# Fitting two helices to a CGGC domain

How does a small protein grip a surface that is partly oily, partly charged and partly bare backbone? This site on a bacterial CGGC domain-containing protein sets exposed hydrophobic side chains beside a glycine-rich loop, with charged groups at the edges. A binder has to cover the nonpolar parts while leaving the polar ones with partners.

The target: MTKVGIIRCEINEFFCPLTSGLRCAEQGTEGFQYYENAQVVGIFTCHCPGNNVGELAKILKSKGAEAIHISTCMFASKNGSGWTLVGGGFCEKCDALMETMHQATGLPCIKGTAHLPNGFTPSIPYT

The starting 64-residue minibinder: GPITAKDVFYLLYYVFMEVEGVTPADRKIIRRIAHKYARGEVLTQEDIEQAKAIMDKYGVPHPN

Computed backbone of the complex, before any changes:
């Protein structure tokens, strides 16, 4: 069982309790498809512009996280019955935030939890 | 009654998540205003007017 942390967007915190993301982690599906299954050891909210994400990542690592996942709504959006990368998600800075967290911890940072957009393949957790 | 900042935030979230065909340019405006509200910043009259224009463009009812 792989231990993971999740970072979500401040906008989604108002509406999304991460039910589907937690289920996908337990099942090893969607953003977690490269694990047999995952234990979510913590969830933090990124407050734009994300000045503290490096410190949040260090805390997740200290709780045993071996990877950090960015919630899908940060880089993709719902479109009809599916999800799309077109127009992005709520965060324009996902790659920069992921780099900051990687620099702070050495952990892989992976885009995706539940609801991966069509045609999107998540990164392999160790590169 | 008149539209509130909370109404703006909730209705723009609905547009972003549930309305089909929202353009990338309009999504950028929604992101800016929604993040501003989520950070606790006061929305300006210009922010409110931009939000209403987006709601009108996509047929989403709103208070005045």

Two binder helices meet the site. The first lays Phe9, Tyr10 and Tyr13 against the target's helical patch of Ile11, Phe14 and Phe15. The second brings Arg27 and Arg31 to the target's loop around Gly87 to Phe90.

All structures and effects on binding here are computed, not measured. Each step modifies the template, the best design so far, and only predicted improvements are carried forward.

## Step 1: Tyr13Asn and Arg39Val

With Tyr13Asn and Arg39Val, the binder is predicted to bind far more weakly, and it has no reliable placement. Tyr13 covered the target's Ile11, Phe15 and Phe90 and hydrogen-bonded to Asn12, whereas Arg39 only grazed Glu10 and Cys48. The lost ring is the likelier cause, though neither replacement is tested alone.

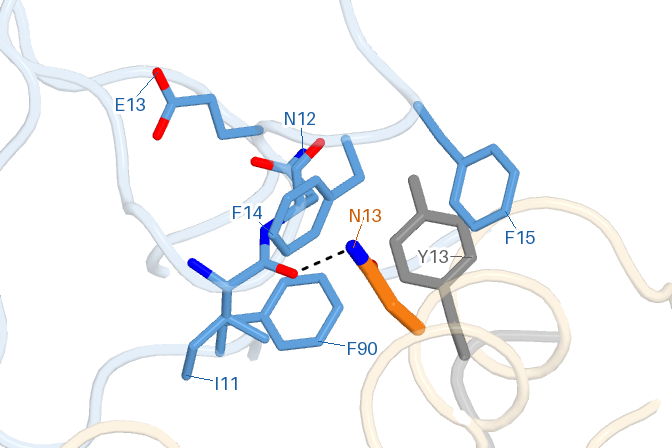
Tyr13Asn near the target's Ile11, Phe15 and Phe90, with the old side chain gray, the new one orange and target residues blue. In every panel, a dashed line is a polar contact in that particular model; the discussion ignores those that don't recur across predictions.

## Step 2: Tyr37Asp

Tyr37Asp makes predicted binding much weaker and leaves the binder's position uncertain. Tyr37, on the second helix, only brushed the target's Phe14, so lost contact explains little. Aspartate may suit this nonpolar neighborhood poorly, or it may unsettle the helix.

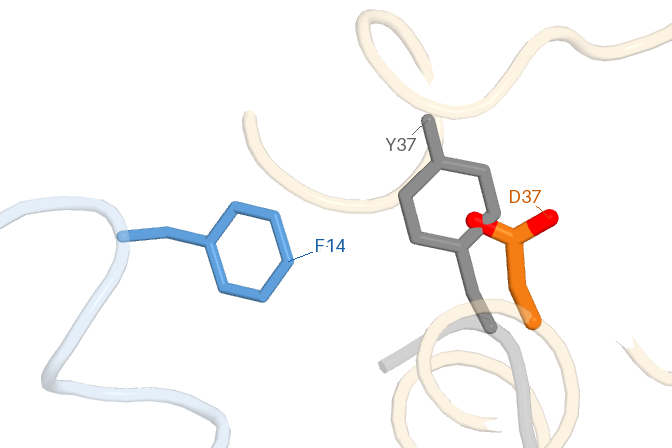
Tyr37Asp beside the target's Phe14, with the variant laid onto the earlier design's pose.

## Step 3: Pro24Glu and Ala34Leu

Together, Pro24Glu and Ala34Leu are predicted to bind more tightly, and both enter the template. Ala34 touched only the target's Ile11, while leucine also reaches Phe90, plausibly filling space between the two. Glu24 gives up proline's contact with Gly87 and sits near the like-charged Glu92. The binder's Arg27 gains backbone hydrogen bonds to Gly87 and Gly88. Leucine looks the more helpful change, but the pair shares the result.

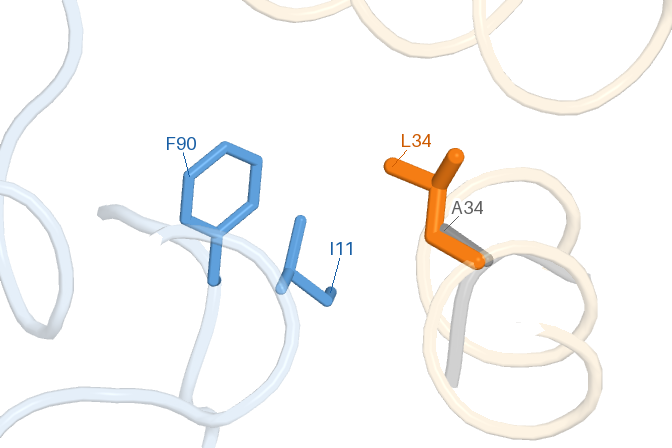
Ala34Leu with the target's Ile11 and Phe90.

## Step 4: Tyr37Phe

Tyr37Phe leaves predicted binding about the same. In the current template the tyrosine rests against the target's Phe14, and phenylalanine does likewise. The hydroxyl seems dispensable, and the contrast with aspartate suggests that the ring is the useful part.

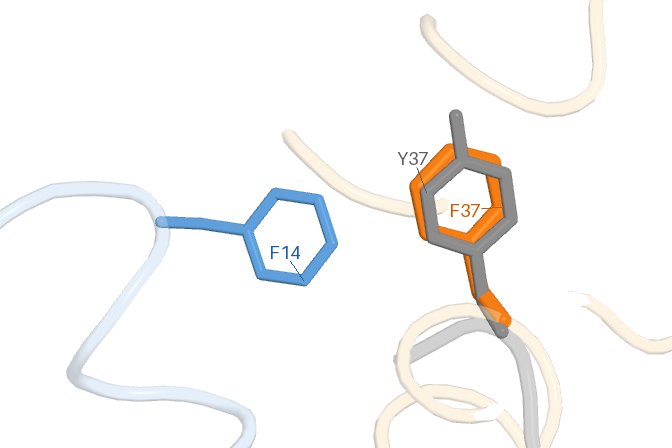
Tyr37Phe next to the target's Phe14.

## Step 5: Leu34Val

The Leu34Val variant is predicted to bind more weakly. Valine keeps the target's Ile11 but falls short of Phe90, and the binder's Arg27 loses its bonds to Gly87 and Gly88. This supports the idea that position 34 needs enough length to span both hydrophobic residues.

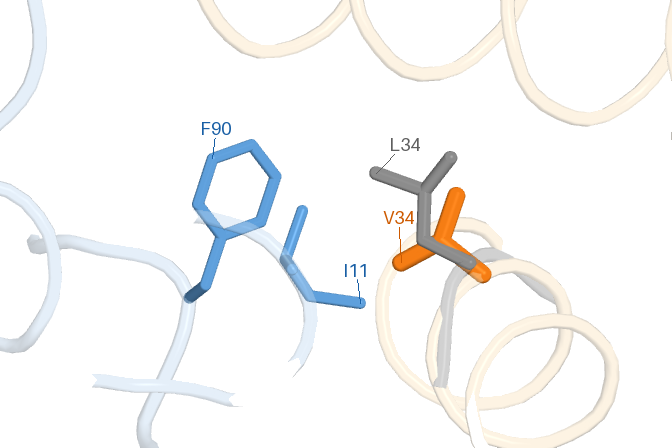
Leu34Val with the target's Ile11 and Phe90.

## Step 6: Val42Glu

Val42Glu has no appreciable effect on predicted binding. Neither side chain makes lasting contact with the target from this binder loop, which probably explains why a new charge is tolerated.

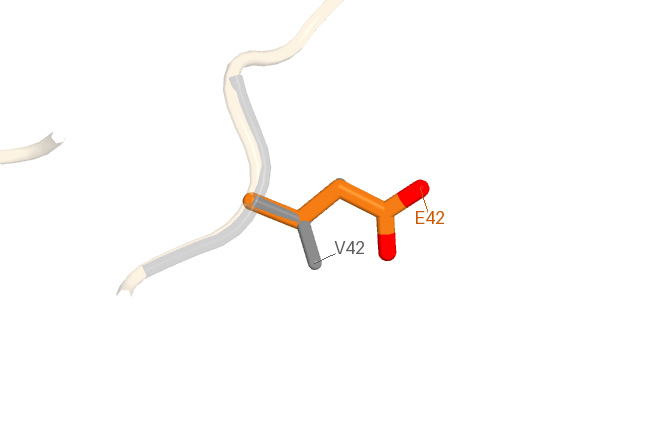
Val42Glu, with no target residue close enough to be drawn.

## Step 7: Phe9Thr and Ala38Arg

Predicted binding becomes far weaker with Phe9Thr and Ala38Arg. Phe9 lay across the target's Ile11, Phe14 and Phe15, and threonine retains only Phe14. Arg38 gains a salt bridge to Glu13 and a hydrogen bond to the Glu10 backbone but loses alanine's contact with Ile11. The new polar bonds may not repay the lost nonpolar cover, though either replacement could be responsible.

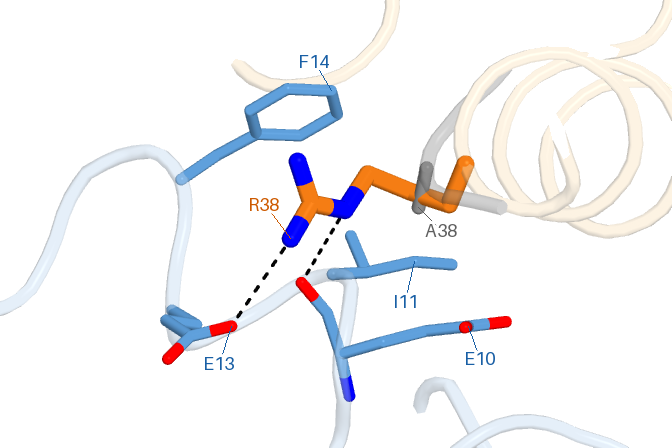
Ala38Arg among the target's Glu10, Ile11, Glu13 and Phe14.

## Step 8: Ala38Leu

Ala38Leu is predicted to bind much more weakly, with no dependable bound arrangement. The alanine methyl sat against the target's Glu10, Ile11 and Phe14. Leucine's shape may not fit there, but there are no reliable new contacts to show it.

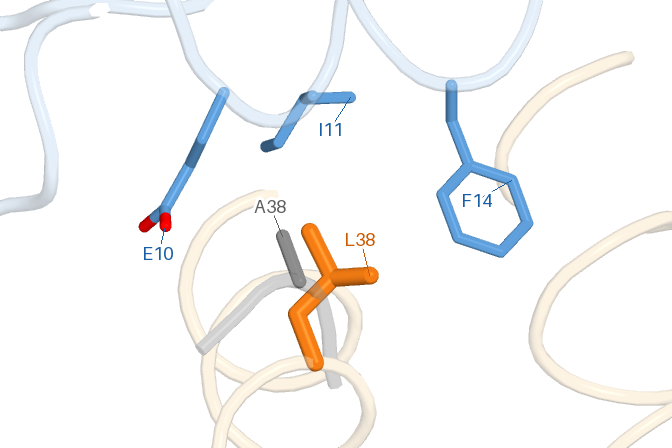
Ala38Leu by the target's Glu10, Ile11 and Phe14.

## Step 9: Phe16Trp

Phe16Trp is predicted to bind more tightly and joins the template. Both rings reach from the first helix to the target's Ser77, Gly89 and Phe90. Glycine leaves the backbone exposed, so the broader indole may cover this surface more fully. The contacts alone do not explain the gain, and the binder's Phe9 and Met17 even lose some.

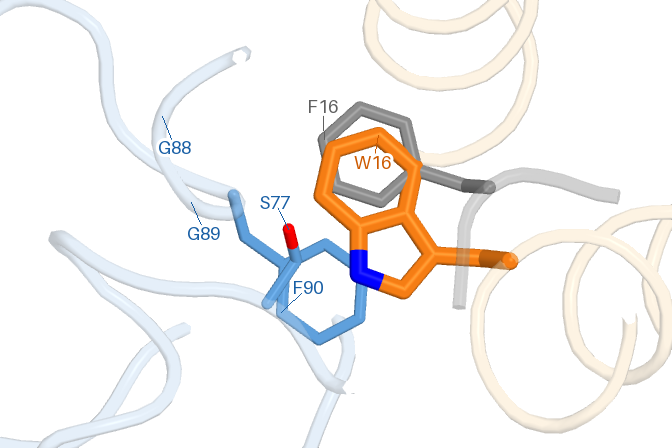
Phe16Trp against the target's Ser77, Gly89 and Phe90.

## Step 10: Trp16Arg and Arg27Lys

Combining Trp16Arg with Arg27Lys gives far weaker predicted binding. Arg16 hydrogen-bonds to the target's Ser77 and the Gly87 and Gly88 backbone, but abandons the packing on Gly89 and Phe90. Lys27 still touches Gly87 yet lacks arginine's bond to the Lys78 backbone. Either loss could matter, and the added hydrogen bonds apparently do not compensate.

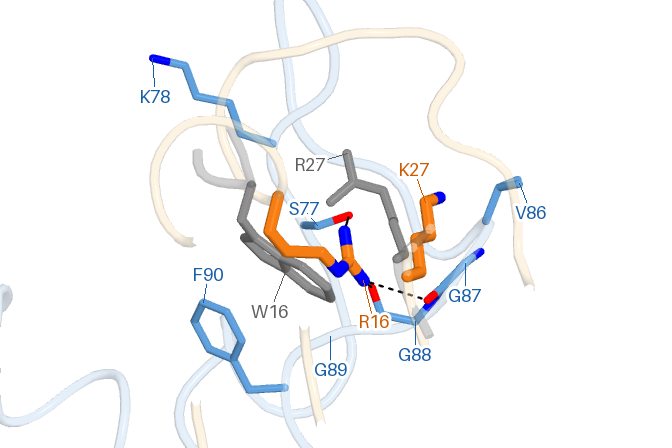
Trp16Arg and Arg27Lys near the target's Ser77, Lys78, Gly87 and Phe90.

## Step 11: Glu24Arg and Ala38Ile

Glu24Arg with Ala38Ile leaves predicted binding essentially unchanged. Position 24 now touches the target's Gly87 with either charge, and isoleucine keeps alanine's contacts with Glu10 and Ile11. The binder's Arg39 picks up Cys48 while His35 lets go of Glu10, so gains and losses may cancel.

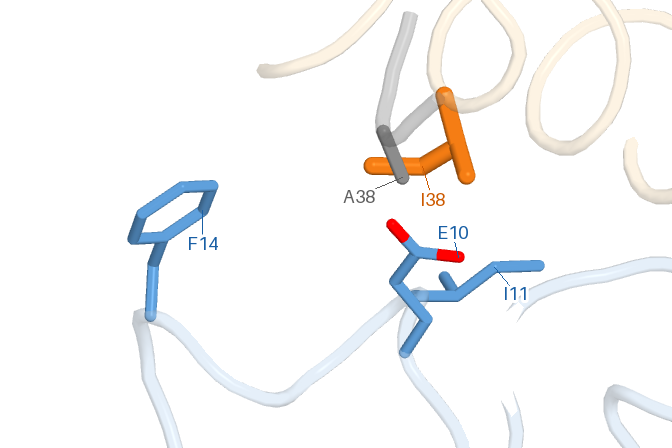
Ala38Ile by the target's Glu10, Ile11 and Phe14.

## Step 12: Ala38Val

Ala38Val is also predicted to bind about as well as the template. Valine meets the target's Glu10 and Ile11, with the same trade by the binder's His35 and Arg39. Position 38 can therefore take some bulk. Leucine's result may reflect its different branching, or the earlier template it was tried in.

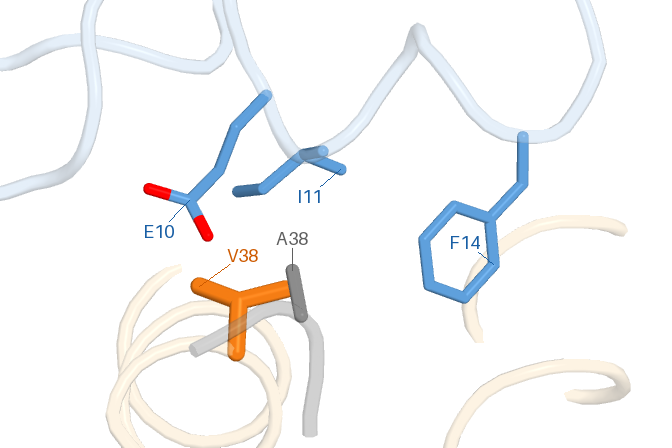
Ala38Val by the target's Glu10, Ile11 and Phe14.

## Step 13: Glu24Pro

Glu24Pro, which restores the starting residue, is predicted to bind more tightly and is carried forward. Both side chains touch the target's Gly87, so contacts offer no explanation. Proline may steady the beginning of the second helix, and it removes a negative charge earlier seen near Glu92. In hindsight, Leu34 probably drove the gain in step 3.

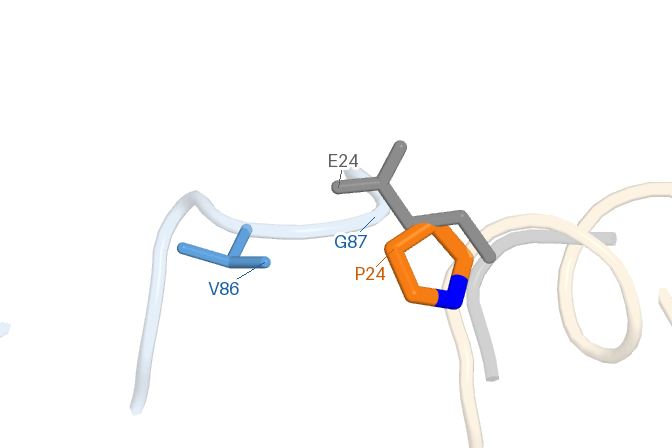
Glu24Pro beside the target's Val86 and Gly87.

## Step 14: Trp16Phe

Going back with Trp16Phe makes predicted binding much weaker. Phenylalanine still meets the target's Ser77, Gly89 and Phe90, but the binder's Gly21 loses its backbone hydrogen bond to Asn79, Pro24 leaves Gly87, and Arg27 stops packing against Ser77. Tryptophan may help seat this whole end of the binder.

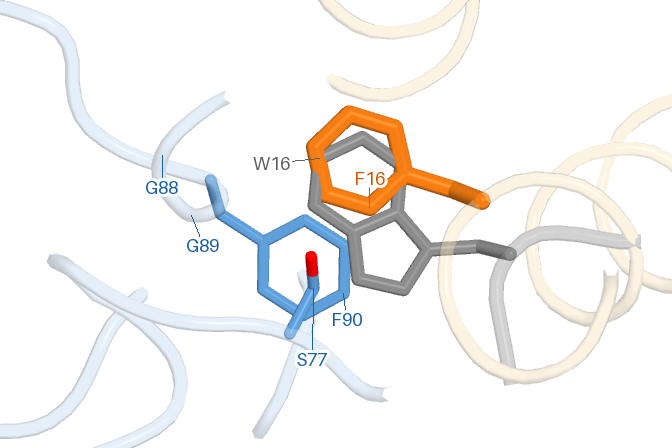
Trp16Phe against the target's Ser77, Gly89 and Phe90.

## Step 15: Tyr10Asn

Tyr10Asn makes little difference to predicted binding. Tyrosine leaned on the target's Phe15, which asparagine scarcely reaches, and the binder's His35 loses Glu10. This ring seems expendable, perhaps because the binder's Phe9 and Tyr13 also cover Phe15.

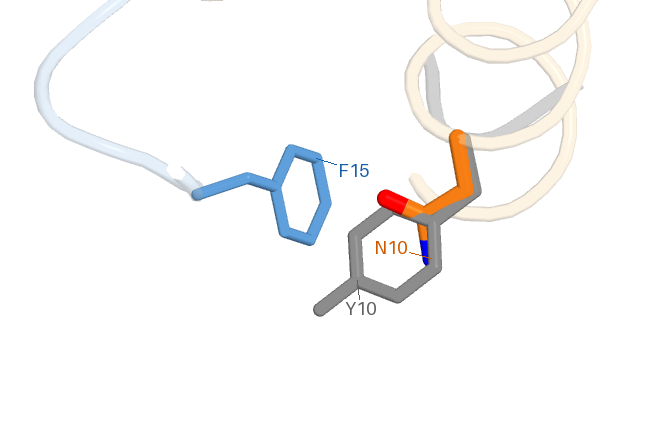
Tyr10Asn next to the target's Phe15.

## Step 16: Arg27Ser

With Arg27Ser, the design is predicted to bind far more weakly. Arginine lay against the target's Ser77 and Gly87 while hydrogen-bonding to Ser77 and the Lys78 backbone. Serine, apparently too short for that job, only skims Gly87, and the binder's Glu20 and Pro24 also lose their loop contacts.

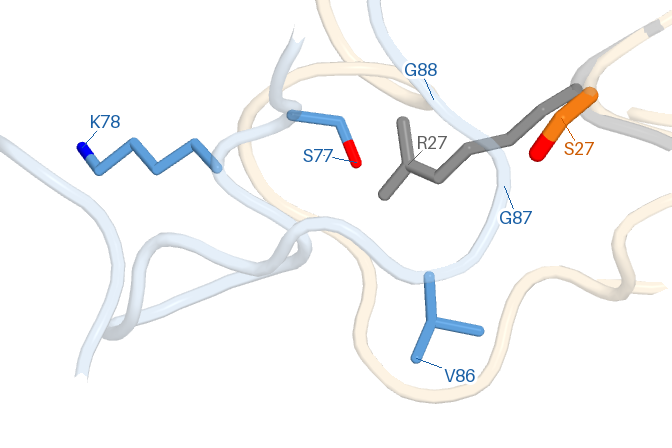
Arg27Ser near the target's Ser77, Lys78 and Gly87.

## Step 17: Phe9Trp

Predicted binding holds steady with Phe9Trp. Either ring covers the target's Phe14 and Phe15. The binder's Tyr13 shifts from Ile11 to Asn12, Met17 leaves Trp83, and Glu18 loses its salt bridge to Lys78. The larger ring seems to rearrange the interface without improving it.

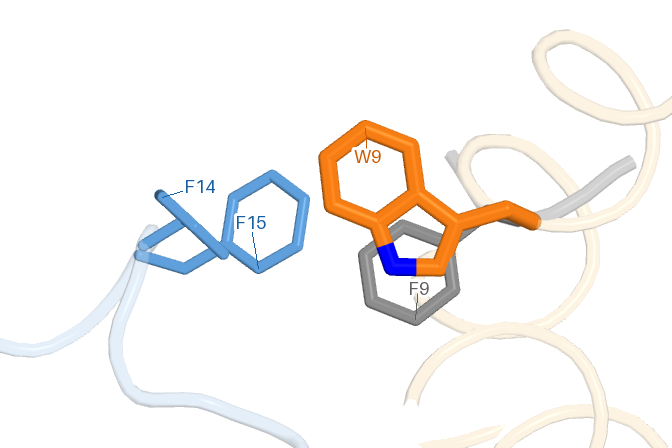
Phe9Trp against the target's Phe14 and Phe15.

## Step 18: Glu20Lys

Glu20Lys is about neutral for predicted binding. Glutamate, in the loop between the helices, touched the target's Asn79 and Gly80, and lysine keeps only Gly80. Neither forms a salt bridge with the target, which may be why reversing the charge matters so little.

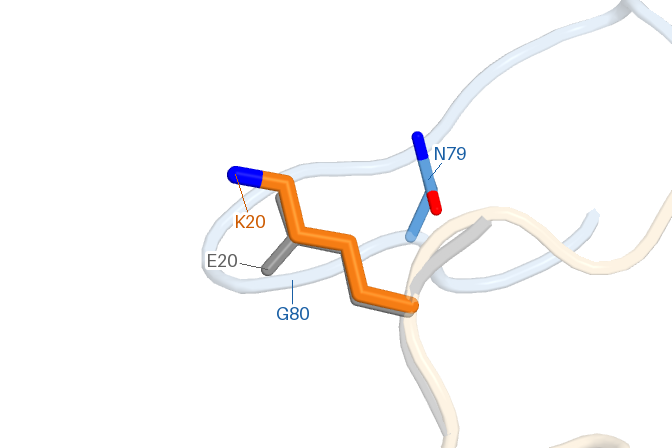
Glu20Lys beside the target's Asn79 and Gly80.

## Step 19: Arg27Phe

Arg27Phe is predicted to bind much more weakly. The ring preserves packing against the target's Ser77 and Gly87 but cannot make arginine's hydrogen bonds to Ser77 and Lys78. Taken with serine, this suggests that position 27 needs both reach and hydrogen-bond donors.

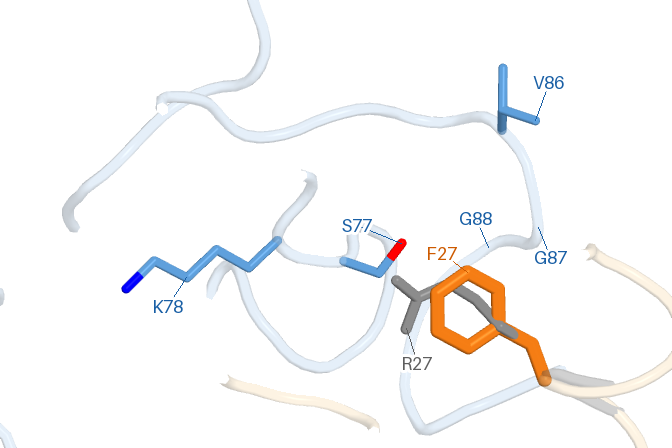
Arg27Phe near the target's Ser77, Lys78 and Gly87.

## The resulting design

The best design overall comes from step 13: GPITAKDVFYLLYYVWMEVEGVTPADRKIIRRILHKYARGEVLTQEDIEQAKAIMDKYGVPHPN

It differs from the start only by Phe16Trp and Ala34Leu, yet is predicted to bind far more tightly, with a confidently modelled interface.

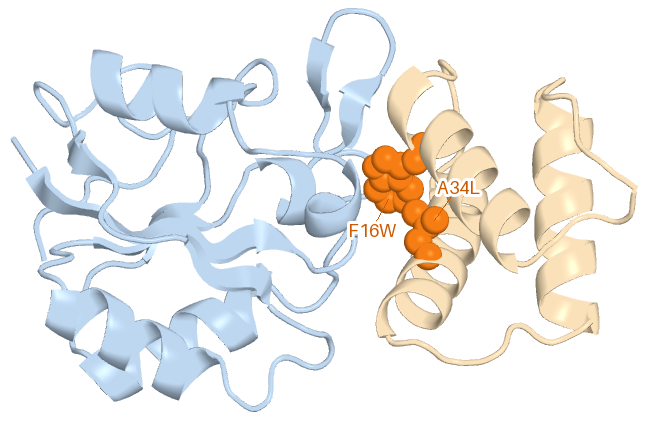
The final complex, with the target pale blue, the binder pale orange and the side chains that differ from the start as orange spheres.

## What this target wants

The predictions favor broad nonpolar cover around the target's Phe90: tryptophan at binder position 16, lying over Ser77 and Gly89, and leucine at 34, reaching across to Ile11. Aromatic rings at 9 and 13 cover the helical patch, although the evidence for needing them comes from paired replacements.

Along the target's loops, the predictions favor proline at binder position 24 and arginine at 27, which bonds to Ser77 and the Lys78 backbone. The binder's Arg31, paired with Glu92, and His35, bonded to Glu10, add polar contacts but were never varied.

Binder positions 10, 20 and 42 tolerate the changes tried, and alanine suffices at 38. The predictions argue against smaller side chains at 16 or 34, serine or phenylalanine at 27, aspartate in place of the ring at 37, and leucine at 38.